# Side-chain swaps in a nanobody directed at a bacterial UPF0235 protein

The target is the bacterial UPF0235 protein SAMN05660330_00324.

Target sequence: MPYLQSCKNGGVILELHVQPKASRTQISGLYGERLKVAVGSPPVDGKANKEIVSFFAKLLGVSKKNVEVVSGHKSRQKVVAVAGVAETAVRAQVKESMSCAG

Starting nanobody, numbered sequentially rather than by an antibody scheme: QVQLVESGGGLVQAGGSLRLSCAASGFTISGLHNHWYRQAPGKEREWVAAIIPILGGPHYADSVKGRFTISRDNAKNTVYLQMNSLKPEDTAVYYCNVAEGGGGGGAPEYWGQGTQVTVSS

Predicted complex (target, then binder):
Amino acid sequence: MPYLQSCKNGGVILELHVQPKASRTQISGLYGERLKVAVGSPPVDGKANKEIVSFFAKLLGVSKKNVEVVSGHKSRQKVVAVAGVAETAVRAQVKESMSCAG
Amino acid sequence: QVQLVESGGGLVQAGGSLRLSCAASGFTISGLHNHWYRQAPGKEREWVAAIIPILGGPHYADSVKGRFTISRDNAKNTVYLQMNSLKPEDTAVYYCNVAEGGGGGGAPEYWGQGTQVTVSS
């Protein structure tokens, strides 16, 4: 998974391609080597980022404080850090989400 | 006025080393997310290395682990990328990026203009 980097001290880094104007926030596949994530909000500053933080916190079972958009705040190409998760758990949840996105 | 200025790029033979610098002015980089990206001709920009406070320690793309080291000198307000054992596939324009983190929207993010690294075989 080229979009997923594990961290030495735990946690992961996710490289996303963000698609706006979706009916709900969801993982919707791949865009090149990035994980494609649909969001409802336009890619305007702040709102889409909050949707992404809430989505991954819920998906991965962590507090929102453990999820941050760390680069690409005003871009469709975003980088998200998630603390307090194992890479194997993240791989499983992302794989399940892409199977259900269908 | 906020500015990021990269320097230290150049031409180097395969197996060689370069040290890139990213000097920040107009804001303090301590406690922020610090990234290096690179973009080769005809390719999308790719993430290379970062200092991300919530994850602790420095972080690297698999393609550069063990060869590149990101560091920060808070007194000089500067981020570095030490690049060792360079390969022709490391040829790219390297960009410094600094961003404020958190779950909130509207976090500031800044980019430098880039510095060219060319690795000859």
């Amino acid at each position: 998974m080229p979009y997923l980097q594990s961290c030495k001290n735990g946690g992961v880094i996710l490289e996303l391609h963000v698609q706006p104007k979706a009916s709900r926030t969801q993982i919707s596949g791949l865009y090149g080597e990035r994980l494609k994530v649909a969001v409802g909000s336009p890619p305007v500053d702040g709102k889409a980022n909050k949707e992404i933080v809430s989505f991954f916190a819920k998906l991965l079972g962590v507090s929102k404080k453990n999820v941050e958009v760390v680069s690409g705040h005003k871009s469709r190409q975003k980088v998200v850090a998630v603390a307090g998760v194992a890479e194997t758990a993240v791989r499983a949840q992302v794989k399940e989400s892409m199977s259900c996105a269908g | 006025q906020v500015q990021l200025v990269e320097s230290g790029g150049g031409l180097v033979q395969a197996g060689g080393s370069l040290r890139l610098s990213c000097a920040a002015s107009g804001f303090t980089i301590s406690g922020l997310h610090n990234h290096w990206y690179r973009q080769a001709p005809g390719k999308e920009r790719e993430w290379v290395a970062a200092i991300i406070p919530i994850l602790g320690g420095p972080h690297y793309a698999d393609s550069v682990k063990g060869r590149f080291t990101i560091s920060r000198d808070n007194a000089k307000n500067t981020v570095y990328l030490q690049m060792n054992s360079l390969k022709p596939e490391d040829t790219a324009v390297y960009y410094c990026n600094v961003a404020e983190g958190g779950g909130g929207g509207g976090a500031p993010e800044y980019w430098g203009q880039g510095t060219q690294v060319t690795v000859s075989s």

All structures and binding effects described here are predicted by computation, not measured by experiment.

## Trial 1

The pair p.Pro53Val + p.Gly103Tyr is predicted to leave binding essentially unchanged. Binder position 53, in CDR2, makes no lasting contact as either residue. In CDR3, Tyr103 rests against the target's Val53 and forms a main-chain hydrogen bond with its Lys50, both of which glycine only grazes. The starting design remains the parent sequence.

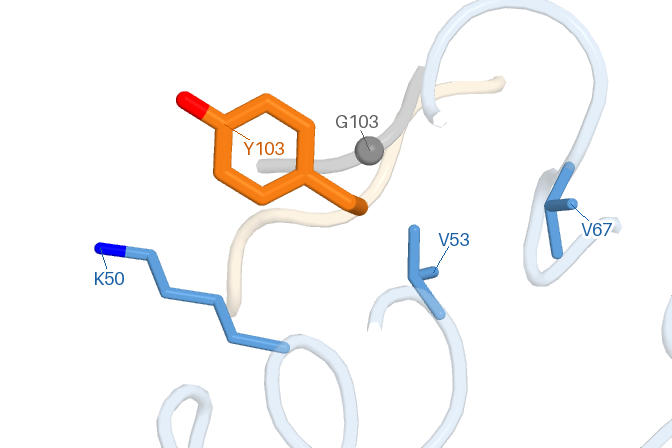
Close-up of p.Gly103Tyr with target Lys50, Val53 and Val67, showing the old side chain in gray, the new in orange and target residues in blue. Dashes in these pictures mark polar contacts in a single prediction; only those that persist from model to model count as bonds in the text.

## Trial 2

Together, p.His35Trp + p.Ile54Leu + p.Gly103Asn are predicted to improve binding. In CDR1, Trp35 keeps histidine's hydrogen bond to the backbone of target Val70, and its larger ring also reaches Val79. Leu54, in CDR2, adds target Asn66 and Ala83 to isoleucine's contacts with Glu68 and Ala81. Asn103 meets target Val53 and bonds to the Lys64 backbone. Fuller coverage of nonpolar surface may help, although no swap can be credited alone. All three enter the parent sequence.

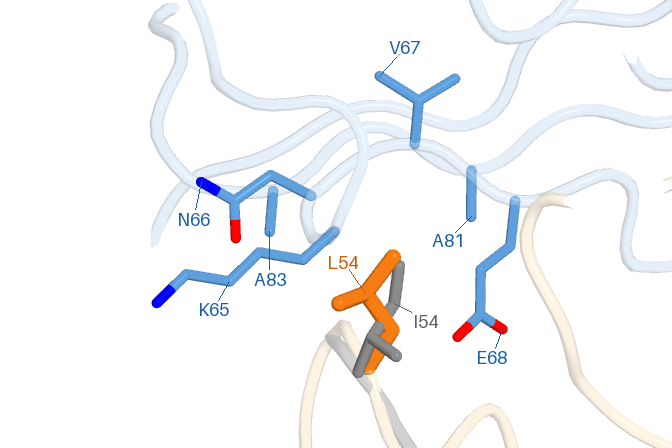
The swap p.Ile54Leu with target Lys65 to Glu68, Ala81 and Ala83.

## Trial 3

The CDR3 swaps p.Gly105Arg + p.Pro108Asn are predicted to strengthen binding greatly. Direct contacts hardly explain this: Arg105 only brushes target Asp45 and Gly46, and Asn108 only brushes His73. Elsewhere, binder Ala99 and Glu109 settle against His73, while Asn103 loses its bond to target Lys64. Replacing a flexible glycine and a constrained proline may reshape the loop. Both swaps are carried forward.

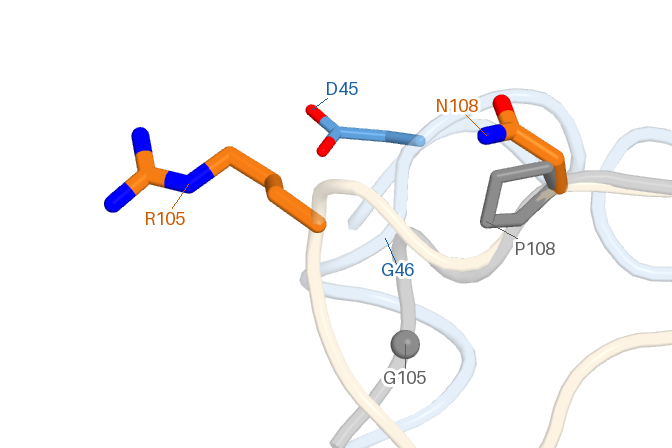
The swaps p.Gly105Arg + p.Pro108Asn with target Asp45 and Gly46, the old binder laid onto the new pose.

## Trial 4

With p.Gly101Pro + p.Ala107Leu, also in CDR3, predicted binding weakens. Pro101, like glycine, is only marginally in contact with the target. Leu107 reaches target Gly46 and Lys74, whereas alanine skims His73. Meanwhile binder Glu109 stops leaning on His73, and framework Trp47 loses a hydrogen bond to target Glu15. These losses may outweigh the new contacts, and the parent sequence stands.

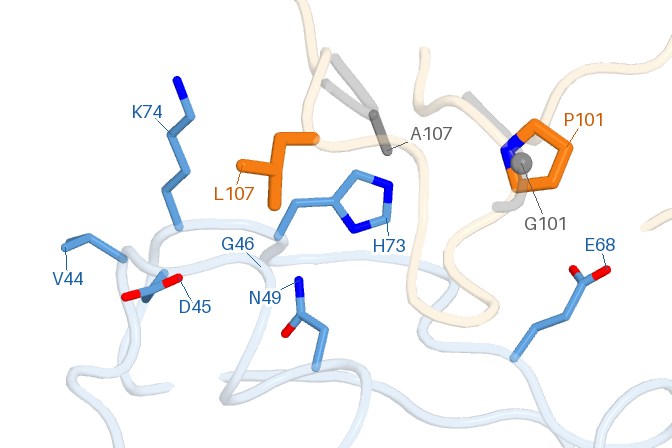
The swaps p.Ala107Leu + p.Gly101Pro near target Gly46, Glu68, His73 and Lys74.

## Trial 5

The combination p.Trp35Tyr + p.Leu54Thr + p.Leu55Met is predicted to impair binding severely. Tyr35 lacks tryptophan's bond to the target Val70 backbone and its reach to Val79. Thr54 trades leucine's broad packing for a hydrogen bond to target Glu68, and Met55 shifts from Ile13 toward Gly11 and Val82. New polar contacts, including a salt bridge from binder Glu44 to target Arg34, apparently cannot compensate. The variant is discarded.

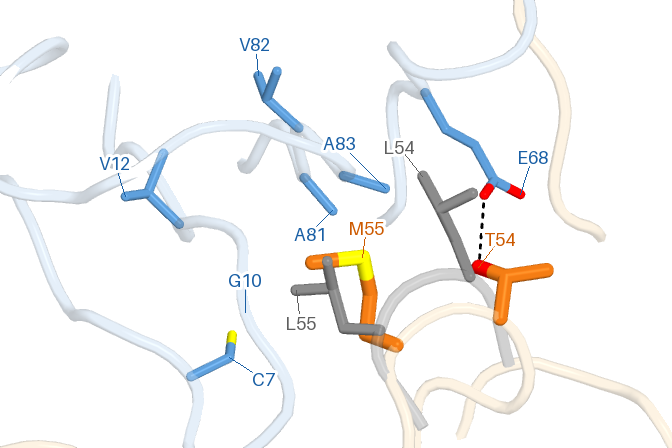
The swaps p.Leu55Met + p.Leu54Thr near target Cys7, Glu68 and Ala81 to Ala83.

## Trial 6

Introducing p.Ile52Leu + p.Leu54Glu + p.Gly102Tyr + p.Asn103Thr is predicted to weaken binding sharply. No reliable complex emerges, so the new contacts are unknown. In the parent sequence, which is kept, Ile52 lies against target Ile13 and Val70, and Asn103 bonds to the backbone at target Lys50, Val67 and Val69. Glu54 would put a negative charge beside target Glu68, one plausible liability among several.

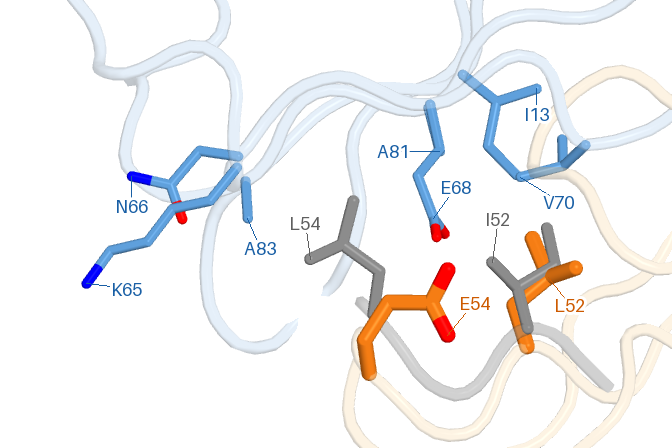
The swaps p.Leu54Glu + p.Ile52Leu near target Ile13, Glu68 and Val70, the variant laid onto the parent's pose.

## Trial 7

The swaps p.Leu54Phe + p.Gly102Ala + p.Asn103Gly are predicted to impair binding. Phe54 extends leucine's footprint to target Lys65, Val67 and Val82, while Ala102 gains a main-chain bond with Val69 and touches His73. Gly103, however, gives up asparagine's hydrogen bonds, and binder Ala99 leaves His73. The added surface seems not to repay these losses, and nothing is retained.

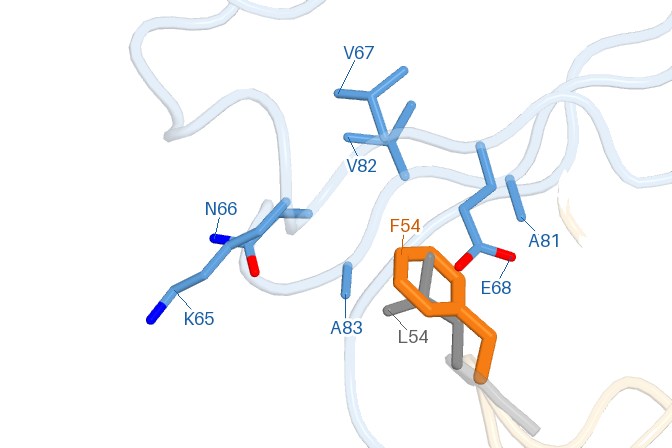
The swap p.Leu54Phe with target Lys65 to Glu68 and Ala81 to Ala83.

## Trial 8

For p.Leu54Ile + p.Leu55Tyr + p.Asn103His + p.Ala107Arg, predicted binding falls steeply, and the nanobody cannot be placed with confidence. In the parent sequence, Leu55 sits against target Cys7, Ile13, Ala81 and Ala83, a nonpolar patch that may suit a bulky, hydroxyl-bearing ring poorly. Any of the other swaps could contribute, and all are dropped.

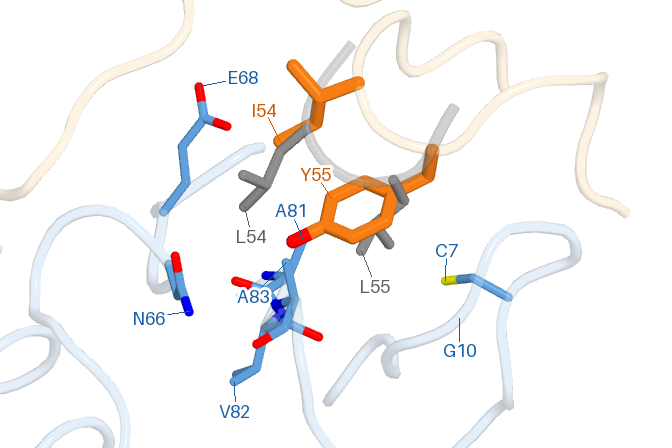
The swaps p.Leu55Tyr + p.Leu54Ile near target Cys7, Asn66, Glu68 and Ala81 to Ala83.

## Trial 9

The pair p.His33Tyr + p.Asn103Tyr is predicted to weaken binding markedly. In CDR1, Tyr33 reproduces histidine's hydrogen bond to target Glu68 and its contact with Val70. Tyr103 merely grazes target Val53, without asparagine's bonds, and binder Ala99 and Glu100 lose hold of target His73. Tyrosine at 103 is tolerated in trial 1, so the cost may lie in removing asparagine. The parent sequence is unchanged.

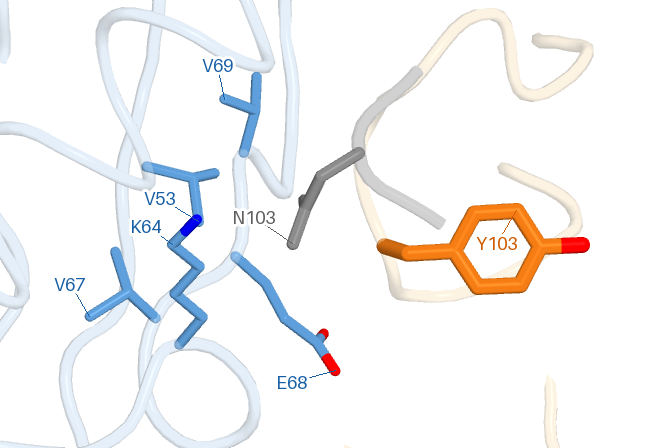
The swap p.Asn103Tyr with target Val53, Lys64 and Val67 to Val69.

## Trial 10

Combining p.Trp35His + p.Leu54Ile + p.Asn103Gly + p.Ala107Gly is predicted to impair binding heavily. The first three reverse trial 2: His35 falls short of target Val79, Ile54 misses Asn66 and Ala83, and Gly103 forms no hydrogen bonds. Gly107, like alanine, skims target His73. The result supports the value of the earlier trio as a group, and the parent sequence keeps it.

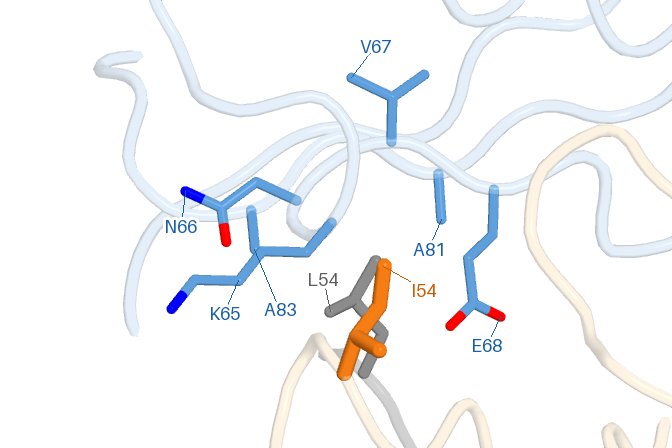
The swap p.Leu54Ile with target Lys65 to Glu68, Ala81 and Ala83.

## Trial 11

The CDR3 swaps p.Asn97Tyr + p.Asn108Asp have little predicted effect on binding. Tyr97 presses against target Ser71, which asparagine only approaches, and bonds to the Gly72 backbone. Binder Glu109 loses its own bonds to those residues while gaining one to the target Lys74 backbone, and Asp108 stays peripheral. One set of contacts appears to replace another, and neither swap is adopted.

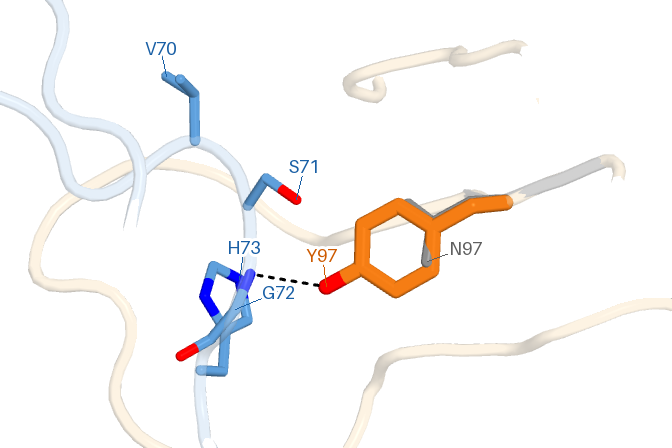
The swap p.Asn97Tyr with target Val70 to His73.

## Trial 12

A large loss of predicted binding follows p.Leu54Phe + p.Asn103Tyr. Phe54 again covers more of the target than leucine, while Tyr103 keeps only the contact with target Val53. As in trial 7, wider packing comes with the loss of asparagine's hydrogen bonds, so phenylalanine's own effect is unresolved. The parent sequence stays.

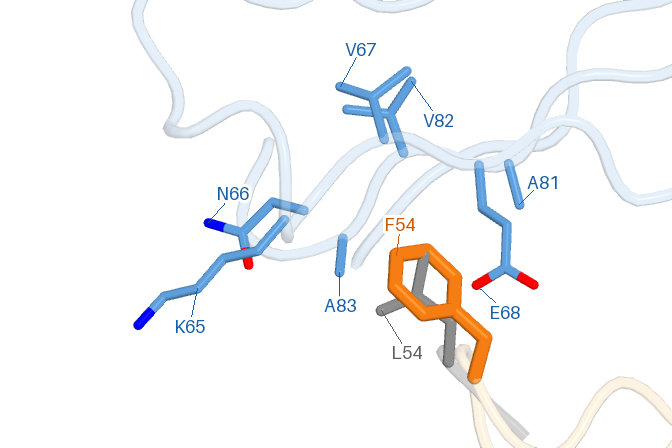
The swap p.Leu54Phe with target Lys65 to Glu68 and Ala81 to Ala83.

## Trial 13

The set p.Leu55Ile + p.Asn97Lys + p.Gly102Val + p.Ala107Pro is predicted to weaken binding drastically and yields no dependable pose. Ile55 branches closer to the backbone than leucine and may fit less well around target Ile13 and Ala81. Valine and proline could also restrict CDR3, but the causes cannot be separated. The set is rejected.

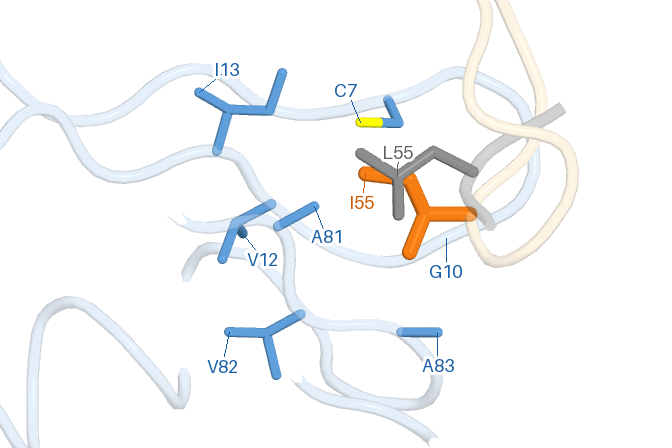
The swap p.Leu55Ile near target Cys7, Ile13 and Ala81 to Ala83.

## Trial 14

The swaps p.His59Trp + p.Gly104His are predicted to impair binding substantially. In CDR2, Trp59 adds target Gln5, Ser6 and Val12 to histidine's contacts with Cys7 and Ile13. Yet binder Leu55 loses Cys7, and binder Tyr60 its backbone bond to Gln5, suggesting that the larger ring displaces its neighbours. His104 lacks even glycine's glancing contact with target Gly46 and Lys50. Neither swap is kept.

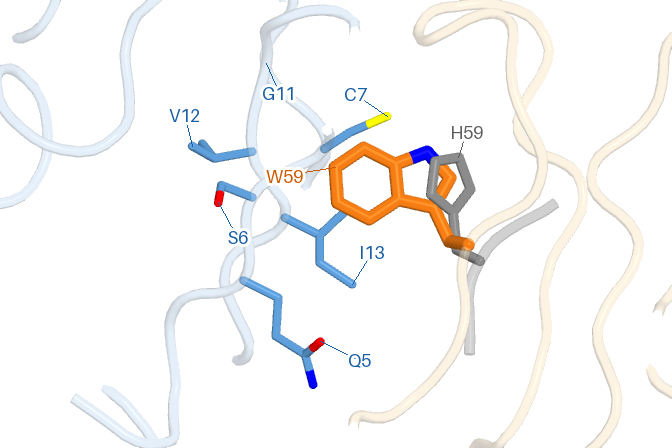
The swap p.His59Trp with target Gln5 to Cys7 and Gly11 to Ile13.

## Trial 15

Together, p.Leu32Tyr + p.Asn34Leu + p.Gly101Pro + p.Ala107Leu are predicted to strengthen binding. Leu107 now lies against target His73, although binder Glu109 loses that packing, and Pro101 remains marginal. The two CDR3 swaps alone are unfavourable in trial 4, so the CDR1 pair makes the difference. Neither position 32 nor 34 holds a stable target contact before or after, which suggests an indirect effect on the nanobody's shape. This variant becomes the parent sequence.

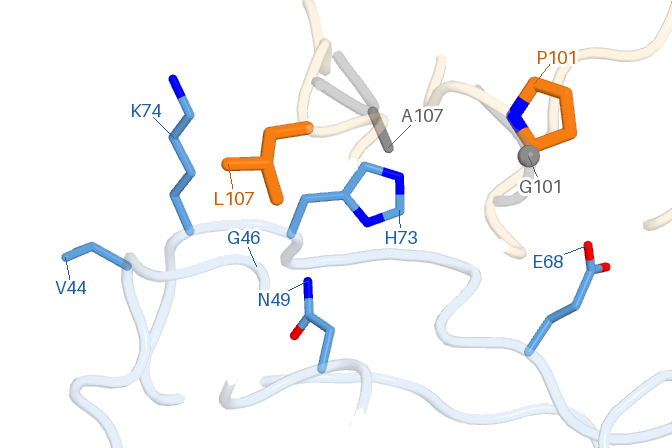
The swaps p.Ala107Leu + p.Gly101Pro near target Gly46, Glu68, His73 and Lys74.

## Trial 16

With p.His33Gln + p.Leu55Asn + p.Pro101His + p.Arg105Trp, predicted binding drops sharply and no trustworthy complex forms. The swaps remove the His33 ring from target Val70 and put a polar amide where Leu55 meets target Ile13, Ala81 and Ala83. Poorer nonpolar packing is a plausible cause, though the CDR3 changes may also matter. The parent sequence is retained.

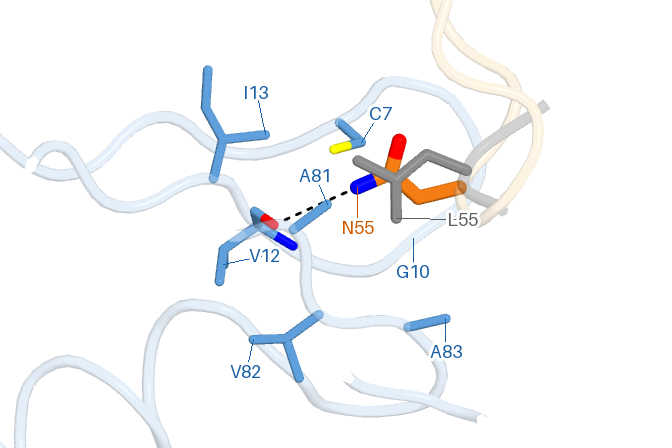
The swap p.Leu55Asn near target Cys7, Ile13 and Ala81 to Ala83.

## Trial 17

The combination p.Leu54Phe + p.Gly102Arg + p.Glu109Leu is predicted to impair binding profoundly, leaving the pose uncertain. Leucine's side chain cannot reproduce the hydrogen bonds from Glu109 to target Ser71 and the Gly72 and His73 backbone. Their loss may contribute, as may the added bulk at binder positions 54 and 102. None of the swaps is adopted.

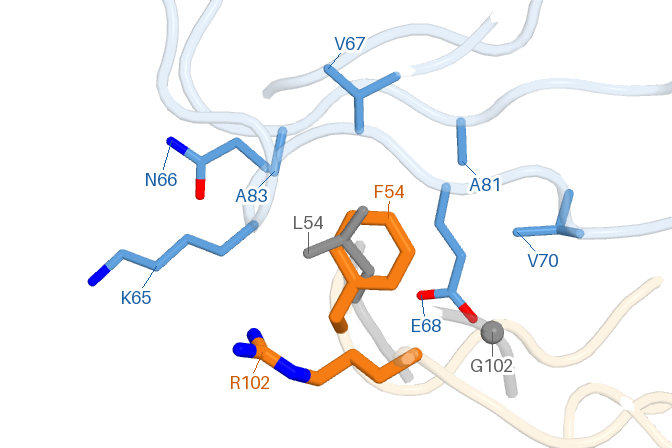
The swaps p.Leu54Phe + p.Gly102Arg near target Asn66, Glu68, Val70 and Ala81.

## The final design and what the target favours

The best design, from trial 15, combines the swaps of trials 2, 3 and 15. It has a confidently modelled interface and is predicted to bind far better than the starting nanobody.

Final sequence: QVQLVESGGGLVQAGGSLRLSCAASGFTISGYHLWWYRQAPGKEREWVAAIIPLLGGPHYADSVKGRFTISRDNAKNTVYLQMNSLKPEDTAVYYCNVAEPGNGRGLNEYWGQGTQVTVSS

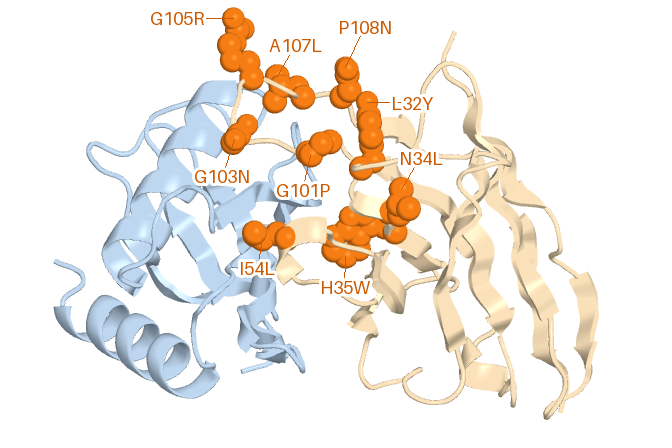
The final complex, with the target pale blue, the binder pale orange and side chains that differ from the start as orange spheres.

The predictions favour close, largely nonpolar coverage of the target's strands. Binder Trp35 covers target Val70, Ser71 and Val79 while bonding to the Val70 backbone, flanked by binder His33 and Ile52. Leucines at binder positions 54 and 55 suit the patch around target Ala81 and Ala83, and binder Trp47 and His59 lie against target Ile13.

The target stretch from Ser71 to His73 calls for hydrogen-bonding partners, supplied by binder Tyr37, Glu109 and the Glu100 backbone, with small or aliphatic residues (Ala99, Leu107) against the His73 ring. Binder Asn103 is absent from the final steady contacts, yet every variant replacing it fares worse, always alongside other swaps. The pairs Arg105 with Asn108 and Tyr32 with Leu34 appear to help indirectly.

The predictions argue against polar replacements at binder positions 54 and 55, smaller rings at 35 and the loss of Glu109, though each is tested only in combination. They also discourage adding bulk merely to enlarge a footprint: variants with Phe54 or Trp59 can touch more of the target and still have weaker predicted binding.